Student: A tryptophan stands out at this site, the first of an adjacent pair on a helix. It belongs to a 3'-5' exoribonuclease Rv2179c-like domain-containing protein from Alphaproteobacteria, of which we may have just one domain.

The target sequence is: MSDTPLEPIFIVTDIEADGPTPLHSSMLSFASVAIEADGTPHGEFEAQLTPRPDRKPDETTMEWWATQPEAWAATTANAEDPAVVMPRFADWVESLPGPKVFVAAPMIFDGLWMDHYLDEFAGTRVLGGPFKSRQIFKGGGVCLYTMAGTLRGVPYLDWGMSKLPAEFYGHIAHTHKAIDDARGFAHVLVELFKISRALPPITGSKSDFR

The starting minibinder, 67 residues long, is: GPPGFDDPDVTPEDFRALMEEARAKYGVPKSASSPQDENDPNAVGRAAYLKQLLDELRAARRAERER

Backbone model:
């Protein structure tokens, strides 16, 4: 008799911010799309967050937002305190069945923002190490930028996510609204898993790498 | 998100240069906290001009790639 482990649920996350780093600026919005590798959906999470009073907007970033009035309105509407939002997000992730894997494009950018906010406001992390008291994600996460670049087989300087064909995004427009962009990236992830499954497996012992 | 993170046509350096061009014509923003500052009479014009410059750069760079 064999047990079938639950399939991982990928938490594909996009953030919007008023500057480049959570050390100096604020996250204004984020959204996550929960999806299995085969495209089976497990829901979405979306929130807008009030800017932190001890942070300041980046001048260049705000000039860019000035050129995006519709996205800005959506990103800032009905903002909530991060101290309310982040525990609610962590609870939502935990409520999903099986192991959860954080995904972003690139993981180092959106992951940094989410990791900082989860640590500050929810007592957890994106990557908290094996001995932290609350663990909501398994593994080191997936950088969609790297996954796409590697599977496309192009030189590193051609890895940009905007260079993927529109069908990889399911023809979902890139609107700079976190939920729309997360949905597009979720579609990309599923397409990349199709490509990955079609590759011949690399043979060798599992224990060769420890 | 902001240009130059993954924009095929506009680098961060490009955006900064166009931003300075828009500021030369319409002055600097009066508030860092809101792109829609109603106390800045030039905010709408500056944003529209910057967007026009960005759209023109994107079009030119796309045309170069298709040559």
């Amino acid at each position: 008799m064999s047990d079938t482990p639950l399939e991982p649920i990928f938490i594909v996350t996009d953030i919007e911010a008023d500057g480049p780093t959570p050390l100096h600026s604020s996250m204004l919005s984020f959204a996550s799309v929960a999806i299995e590798a085969d495209g089976t959906p497990h829901g979405e999470f979306e929130a807008q967050l009030t800017p932190r009073p001890d942070r300041k907007p980046d001048e260049t970033t705000m000039e860019w937002w000035a050129t995006q009035p519709e996205a800005w309105a959506a990103t800032t509407a009905n903002a909530e305190d991060p101290a309310v939002v982040m525990p609610r997000f962590a609870d939502w992730v935990e409520s999903l069945p099986g192991p959860k894997v954080f995904v972003a494009a690139p993981m180092i950018f959106d992951g940094l923002w989410m990791d900082h906010y989860l640590d500050e406001f929810a007592g957890t992390r994106v990557l908290g190490g094996p001995f932290k008291s609350r663990q909501i994600f398994k593994g080191g996460g997936v950088c969609l930028y790297t996954m796409a670049g590697t599977l496309r087989g192009v030189p590193y300087l051609d890895w940009g996510m905007s260079k993927l064909p529109a069908e990889f995004y399911g023809h979902i427009a890139h609107t700079h609204k976190a939920i729309d962009d997360a949905r597009g990236f979720a579609h990309v992830l599923v397409e990349l898993f199709k490509i990955s499954r079609a590759l011949p497996p690399i043979t060798g012992s599992k224990s060769d790498f420890r | 998100g902001p240009p130059g993170f993954d924009d095929p046509d506009v680098t961060p350096e490009d955006f900064r240069a166009l931003m300075e061009e828009a500021r030369a014509k319409y002055g600097v923003p009066k508030s860092a906290s809101s792109p829609q500052d109603e106390n800045d009479p030039n905010a709408v014009g500056r944003a529209a001009y910057l967007k026009q410059l960005l759209d023109e750069l994107r079009a030119a760079r796309r045309a170069e790639r298709e040559r």

Tutor: That is the target's Trp64, on a helix that also carries Glu59, Thr60, Glu63 and Thr67. Every structure and binding effect here is predicted, and none is measured. Each mutant alters the binder and is compared with the incumbent, the best design so far.

Student: What does Asn42→Lys do?

Tutor: It is predicted to be harmful. Neither side chain at this third-helix position makes steady contact with the target. Binder Leu54 gains packing against target Thr67, but the contacts leave the decline unexplained.

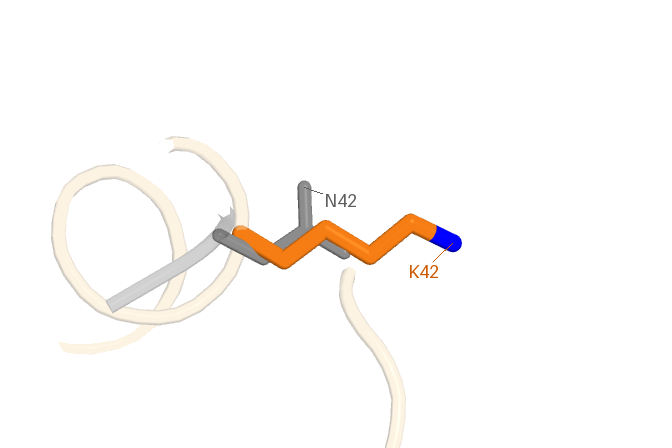
Asn42→Lys, with no target residue near enough to draw; close-ups show old side chains in gray, new ones in orange and target residues in blue. Here and below, any dashes link polar atoms that lie close in one sampled model; a bond that most other predictions lack is treated as absent in the text.

Student: And Ala32→Pro, in the second helix?

Tutor: The prediction is harmful. Both residues only graze target Pro57 and Met62. Proline restricts the backbone and lacks an amide hydrogen, so it may disturb this helix.

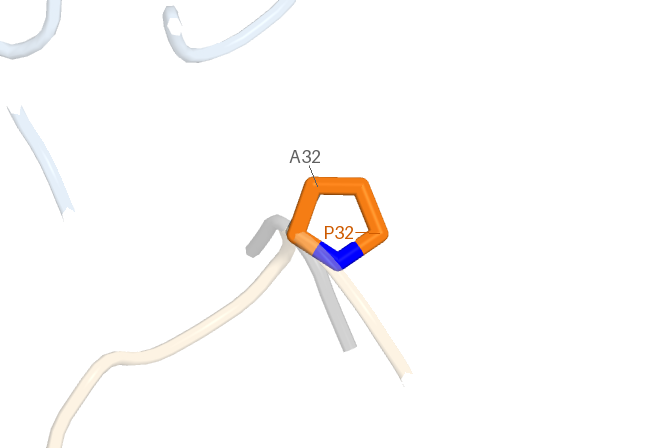
Ala32→Pro, with no target residue close enough to show.

Student: What about Pro2→Lys, in the N-terminal loop?

Tutor: That is predicted to be harmful. Proline has no steady partner, whereas lysine lies against target Phe109. Perhaps the added contact is worth less than proline's stiffening of the loop.

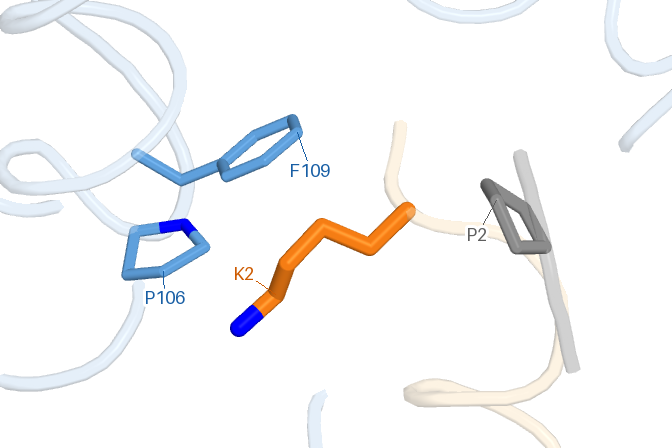
Pro2→Lys near target Pro106 and Phe109, with the old binder overlaid on the new pose.

Student: How does Phe5→Glu + Arg23→Gly + Pro29→Tyr + Lys51→Asp fare?

Tutor: It is predicted to be very harmful, with no reliable bound arrangement. In the incumbent, Phe5 rests on target Pro106, Pro29 on target Glu63 and Lys51 on target Thr67, while Arg23 forms salt bridges to target Glu59 and Glu63. Removing positive charges and adding negative ones probably suits this acidic helix poorly, but no single substitution can be blamed.

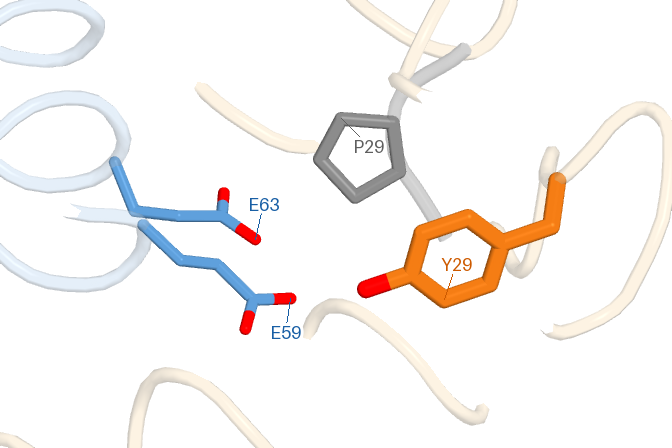
Pro29→Tyr, overlaid on the incumbent's pose, with target Glu59 and Glu63.

Student: What happens with Pro3→Gly?

Tutor: It is predicted to be harmful. Proline's ring lies against target Trp64, and glycine keeps no steady contact. Although binder Ala32 picks up target Glu59, Phe5 leaves target Pro106 and Asp6 stops packing against target Met161 and Ser162. That suggests a looser N-terminal loop.

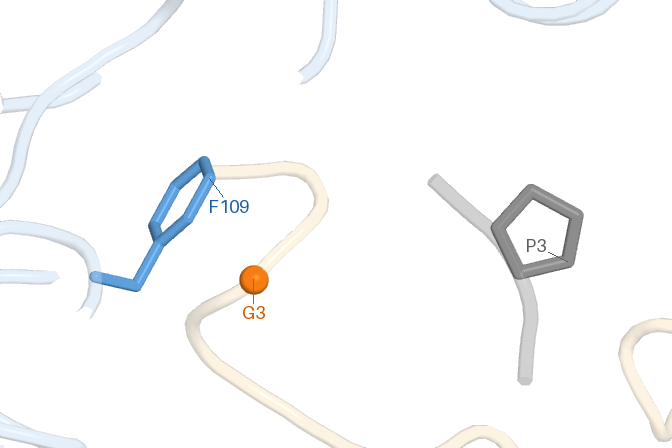
Pro3→Gly with target Phe109, the old binder overlaid on the new pose.

Student: Take Phe5→Gln + Arg23→His + Pro35→Phe + Lys51→Asn.

Tutor: The set is predicted to be severely harmful, and the binder's placement becomes uncertain. Besides replacing Phe5, Arg23 and Lys51 again, it puts a large ring where Pro35 nestles against target Met62, Trp65, Ala66 and Trp72. Crowding or lost salt bridges could each contribute.

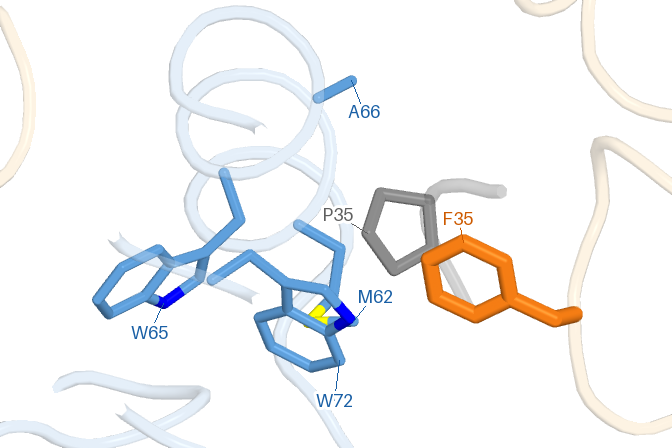
Pro35→Phe, overlaid on the incumbent's pose, with target Met62, Trp65, Ala66 and Trp72.

Student: And Leu54→Gln?

Tutor: This is predicted to be very harmful, leaving no dependable docking. Leu54, in the third helix, only brushes target Thr67, so direct contact hardly explains it. Leucine may instead support the binder's own fold.

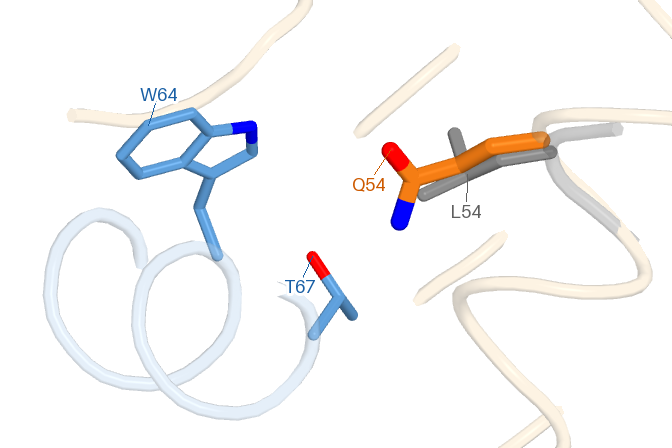
Leu54→Gln, overlaid on the incumbent's pose, with target Trp64 and Thr67.

Student: One turn earlier on that helix, what about Leu50→Glu?

Tutor: It is predicted to be strongly harmful, with no trustworthy complex. Leu50 packs against target Glu63 and Thr67. Glutamate would trade that nonpolar surface for a negative charge beside another, a plausible source of repulsion.

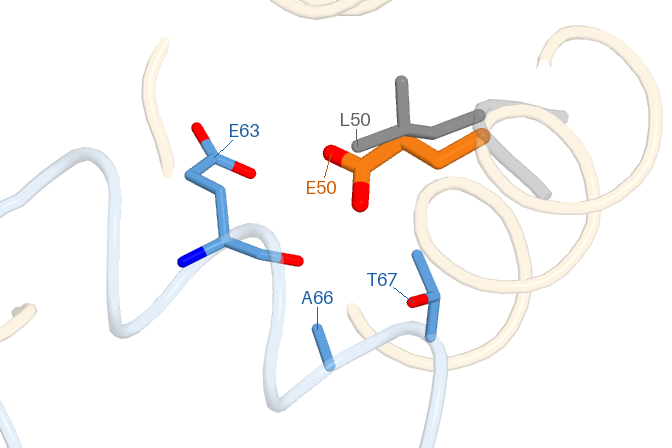
Leu50→Glu, overlaid on the incumbent's pose, with target Glu63, Ala66 and Thr67.

Student: What comes of Pro3→Asn + Asp6→Thr + Phe15→Asn + Leu50→Met?

Tutor: Together they are predicted to be very harmful, and no clear binding position emerges. Besides the Pro3 and Leu50 contacts, this puts at risk Asp6's hydrogen bonds to the backbone of target Met161 and Ser162, and Phe15's packing on target Thr60, Glu63 and Trp64. Their separate effects are unknown.

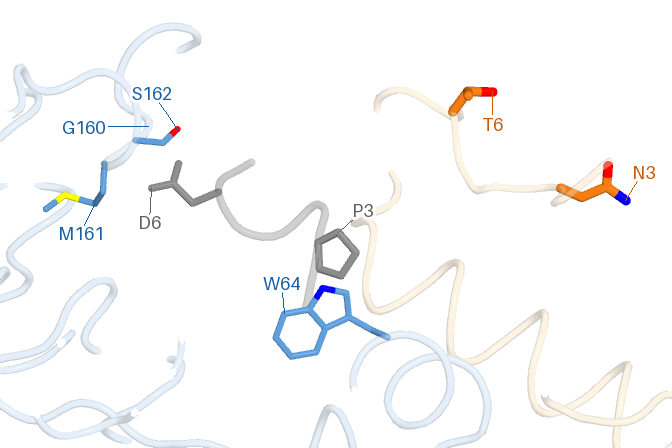
Asp6→Thr and Pro3→Asn, overlaid on the incumbent's pose, with target Trp64, Gly160, Met161 and Ser162.

Student: How about Met19→Arg, in the first helix?

Tutor: That is predicted to be helpful, and the mutant becomes the incumbent. Methionine simply packs against target Thr60 and Glu63. Arginine still lies along that glutamate, but adds a salt bridge to it and a hydrogen bond to the threonine. Binder Ala32 also gains target Glu59, while Asp6 loses some contact with target Ser162. A long, positive hydrogen-bond donor seems well matched to this polar, acidic spot.

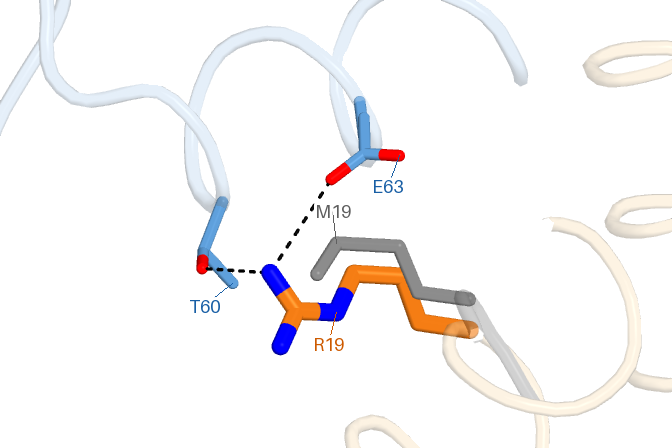
Met19→Arg with target Thr60 and Glu63.

Student: From there, what does Phe15→Val + Arg19→Ile + Gln36→Arg + Lys51→Arg do?

Tutor: It is predicted to be very harmful, without a credible bound structure. Isoleucine cannot make Arg19's polar bonds, and valine offers less surface than Phe15 for target Thr60 and Trp64. Gln36 only skims target Pro69 and Trp72, and position 51 stays positive. The first two substitutions are natural suspects, though neither is isolated.

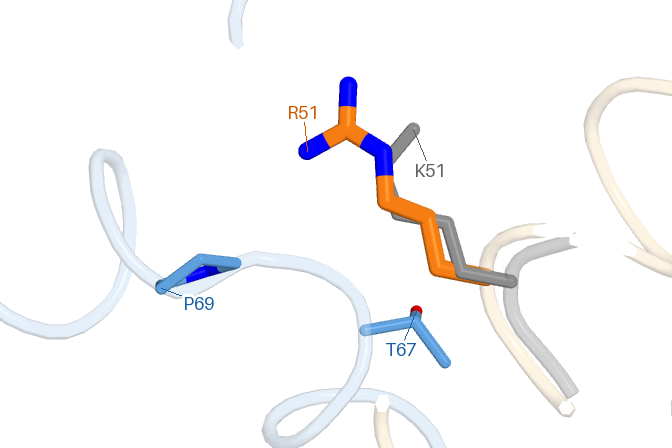
Lys51→Arg, overlaid on the incumbent's pose, with target Thr67 and Pro69.

Student: What does Ala32→Pro do in this background?

Tutor: Here it is predicted to be very harmful. Alanine now packs against target Glu59, and proline gives that up, merely grazing target Pro57 and Met62. Binder Asp6 regains a hydrogen bond to the backbone of target Ser162, but proline appears to suit this helix poorly in both backgrounds.

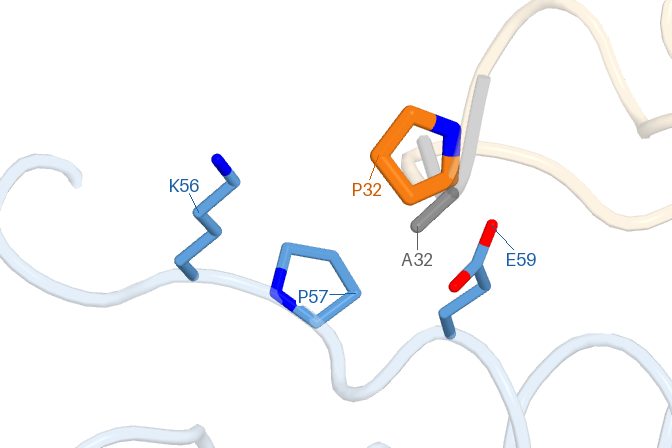
Ala32→Pro with target Lys56, Pro57 and Glu59.

Student: And Pro2→Val?

Tutor: The predicted effect is harmful. In this incumbent proline touches target Phe109, and so does valine. The contacts offer no explanation, though lost loop stiffness would fit the lysine result too.

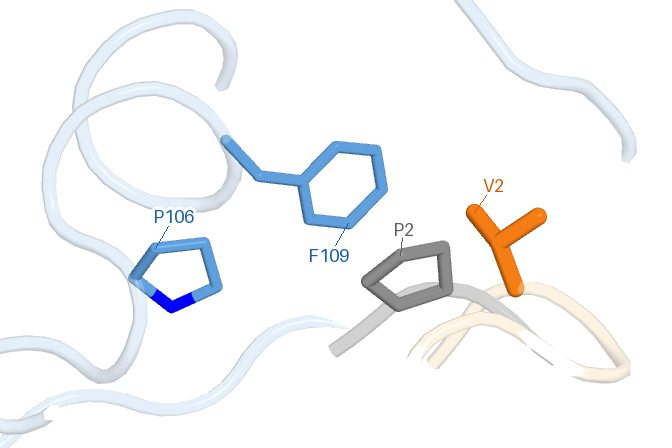
Pro2→Val with target Pro106 and Phe109.

Student: What about Lys51→Glu?

Tutor: It is predicted to be strongly harmful, although both side chains pack against target Thr67. Charge is the likelier cause: the reversal may be unwelcome near the target's acidic helix, or may upset charge pairing within the binder.

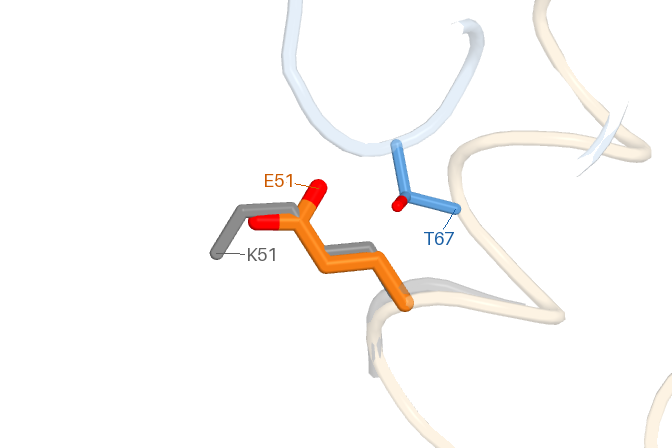
Lys51→Glu with target Thr67.

Student: How does Leu54→Val fare?

Tutor: It is predicted to be very harmful, leaving the binder without a reliable placement. Leucine's contact with target Thr67 is still marginal. Since nonpolar valine fares poorly just as glutamine does, leucine's particular shape or its preference for helices may matter.

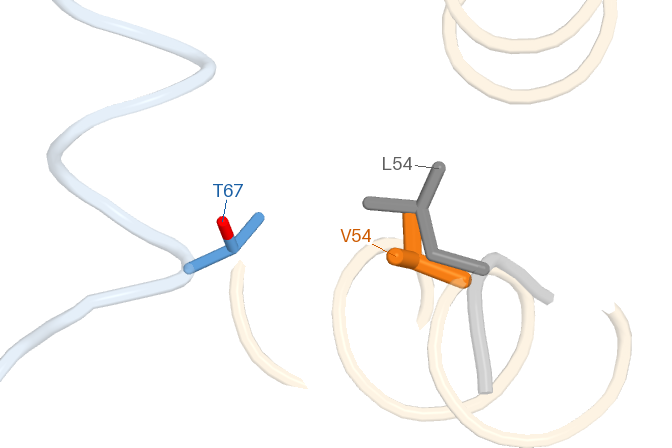
Leu54→Val, overlaid on the incumbent's pose, with target Thr67.

Student: And Phe15→Tyr + Ser33→Glu + Pro35→Ala + Gln36→Leu?

Tutor: This combination is predicted to be very helpful, and it becomes the incumbent. Tyr15 keeps phenylalanine's packing on target Thr60 and Trp64 and adds hydrogen bonds to their backbone, which its hydroxyl makes possible. Glu33 rests on target Pro57, which serine only grazed.

Leu36 takes over the hydrophobic patch of target Met62, Trp65, Ala66 and Trp72 from Pro35, whereas glutamine barely reached its edge. Ala35 sits against target Met62 and Glu63. Binder Ala32 also gains target Pro57 and Met62, and Arg19 packs on target Thr60. The second helix seems better seated, but the four substitutions share the credit.

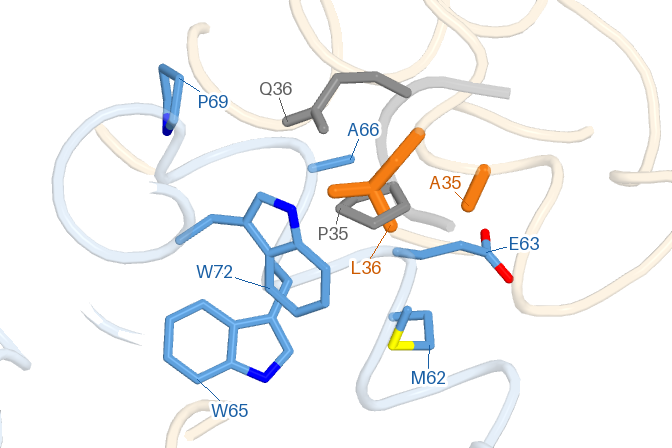
Pro35→Ala and Gln36→Leu with target Met62, Glu63, Trp65, Ala66, Pro69 and Trp72.

Student: What follows from Pro3→Trp + Phe5→Val + Ala35→Asn + Lys51→Thr?

Tutor: It is predicted to be harmful. Trp3 reaches target Gly19, Pro20, Thr61 and Phe109, where proline only brushed target Trp64. Position 5 moves from target Pro106 and Tyr145 to Met161 and Phe185. Asn35 keeps alanine's partners and adds a hydrogen bond to the backbone of target Glu59, while Thr51 nearly loses target Thr67.

Elsewhere, binder Gly1 gains a hydrogen bond to target His176, but Tyr15 loses its bond to target Thr60 and Asp6 its bond to target Ser162. The new contacts apparently fail to repay the disrupted ones.

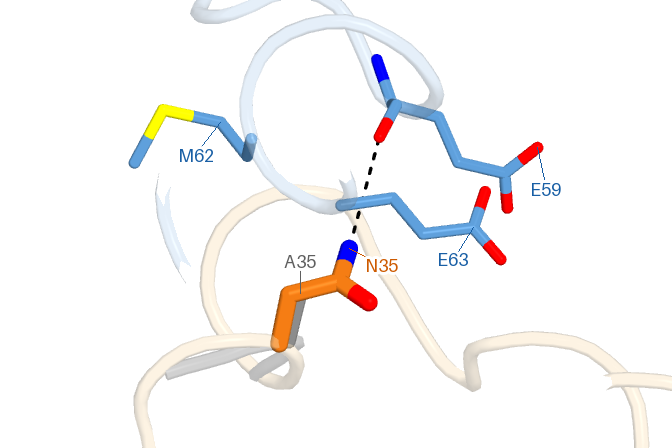
Ala35→Asn with target Glu59, Met62 and Glu63.

Student: And Pro2→Leu?

Tutor: That is predicted to be harmful. Proline now packs against target Thr61 and Trp64, and leucine lies on target Phe109 instead. Binder Pro3 gains target Trp64 and Asp6 gains target Met161, suggesting a shifted loop. As with lysine and valine, proline's rigidity may be what is missing.

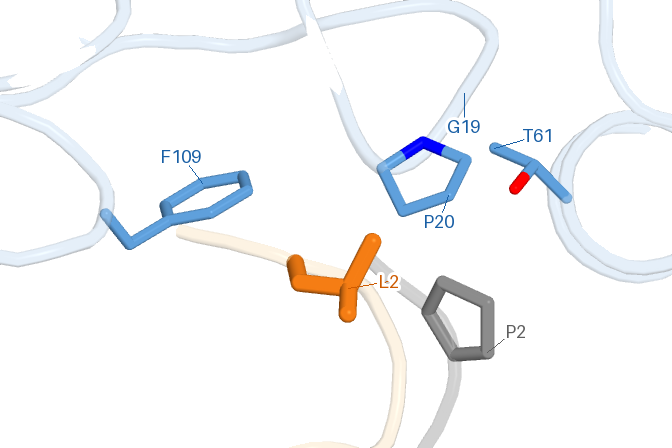
Pro2→Leu with target Gly19, Pro20, Thr61 and Phe109, the old binder overlaid on the new pose.

Student: Which design is best overall?

Tutor: The one carrying Phe15→Tyr + Met19→Arg + Ser33→Glu + Pro35→Ala + Gln36→Leu. It is predicted to be far better than the start, with a confidently modelled interface.

Its sequence is: GPPGFDDPDVTPEDYRALREEARAKYGVPKSAESALDENDPNAVGRAAYLKQLLDELRAARRAERER

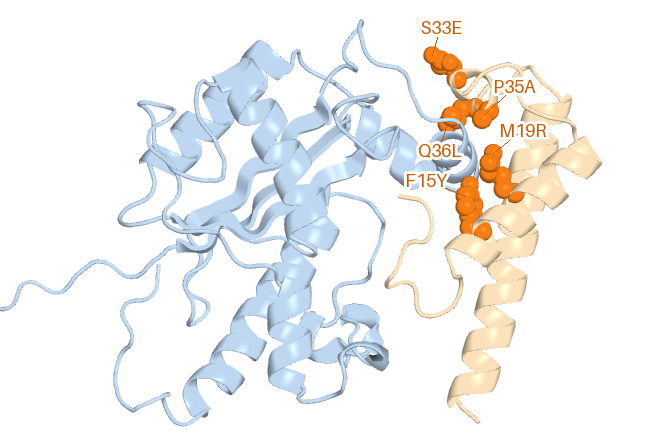
The final complex, with the target in pale blue, the binder in pale orange and side chains that differ from the start as orange spheres.

Student: So what does this target want from a binder?

Tutor: The predictions favor positive side chains facing its acidic helix: Arg19 at target Thr60 and Glu63, and Arg23 at target Glu59 and Glu63. They favor a design with an aromatic hydrogen-bond donor, Tyr15, against target Trp64, and with nonpolar Leu36 on the patch around target Trp65 and Trp72, beside small alanines at 32 and 35. Leu50 and Lys51 cover target Thr67, with Leu54 best retained nearby. In the binder's N-terminal loop, they favor keeping Pro2 and Pro3, with Phe5 on target Pro106 and Tyr145, and Asp6 bonded to target Met161 and Ser162.

They disfavor glutamate at binder positions 50 and 51, proline at 32, glutamine or valine at 54, and substitutions likely to loosen the N-terminal loop, even when these bring a new contact.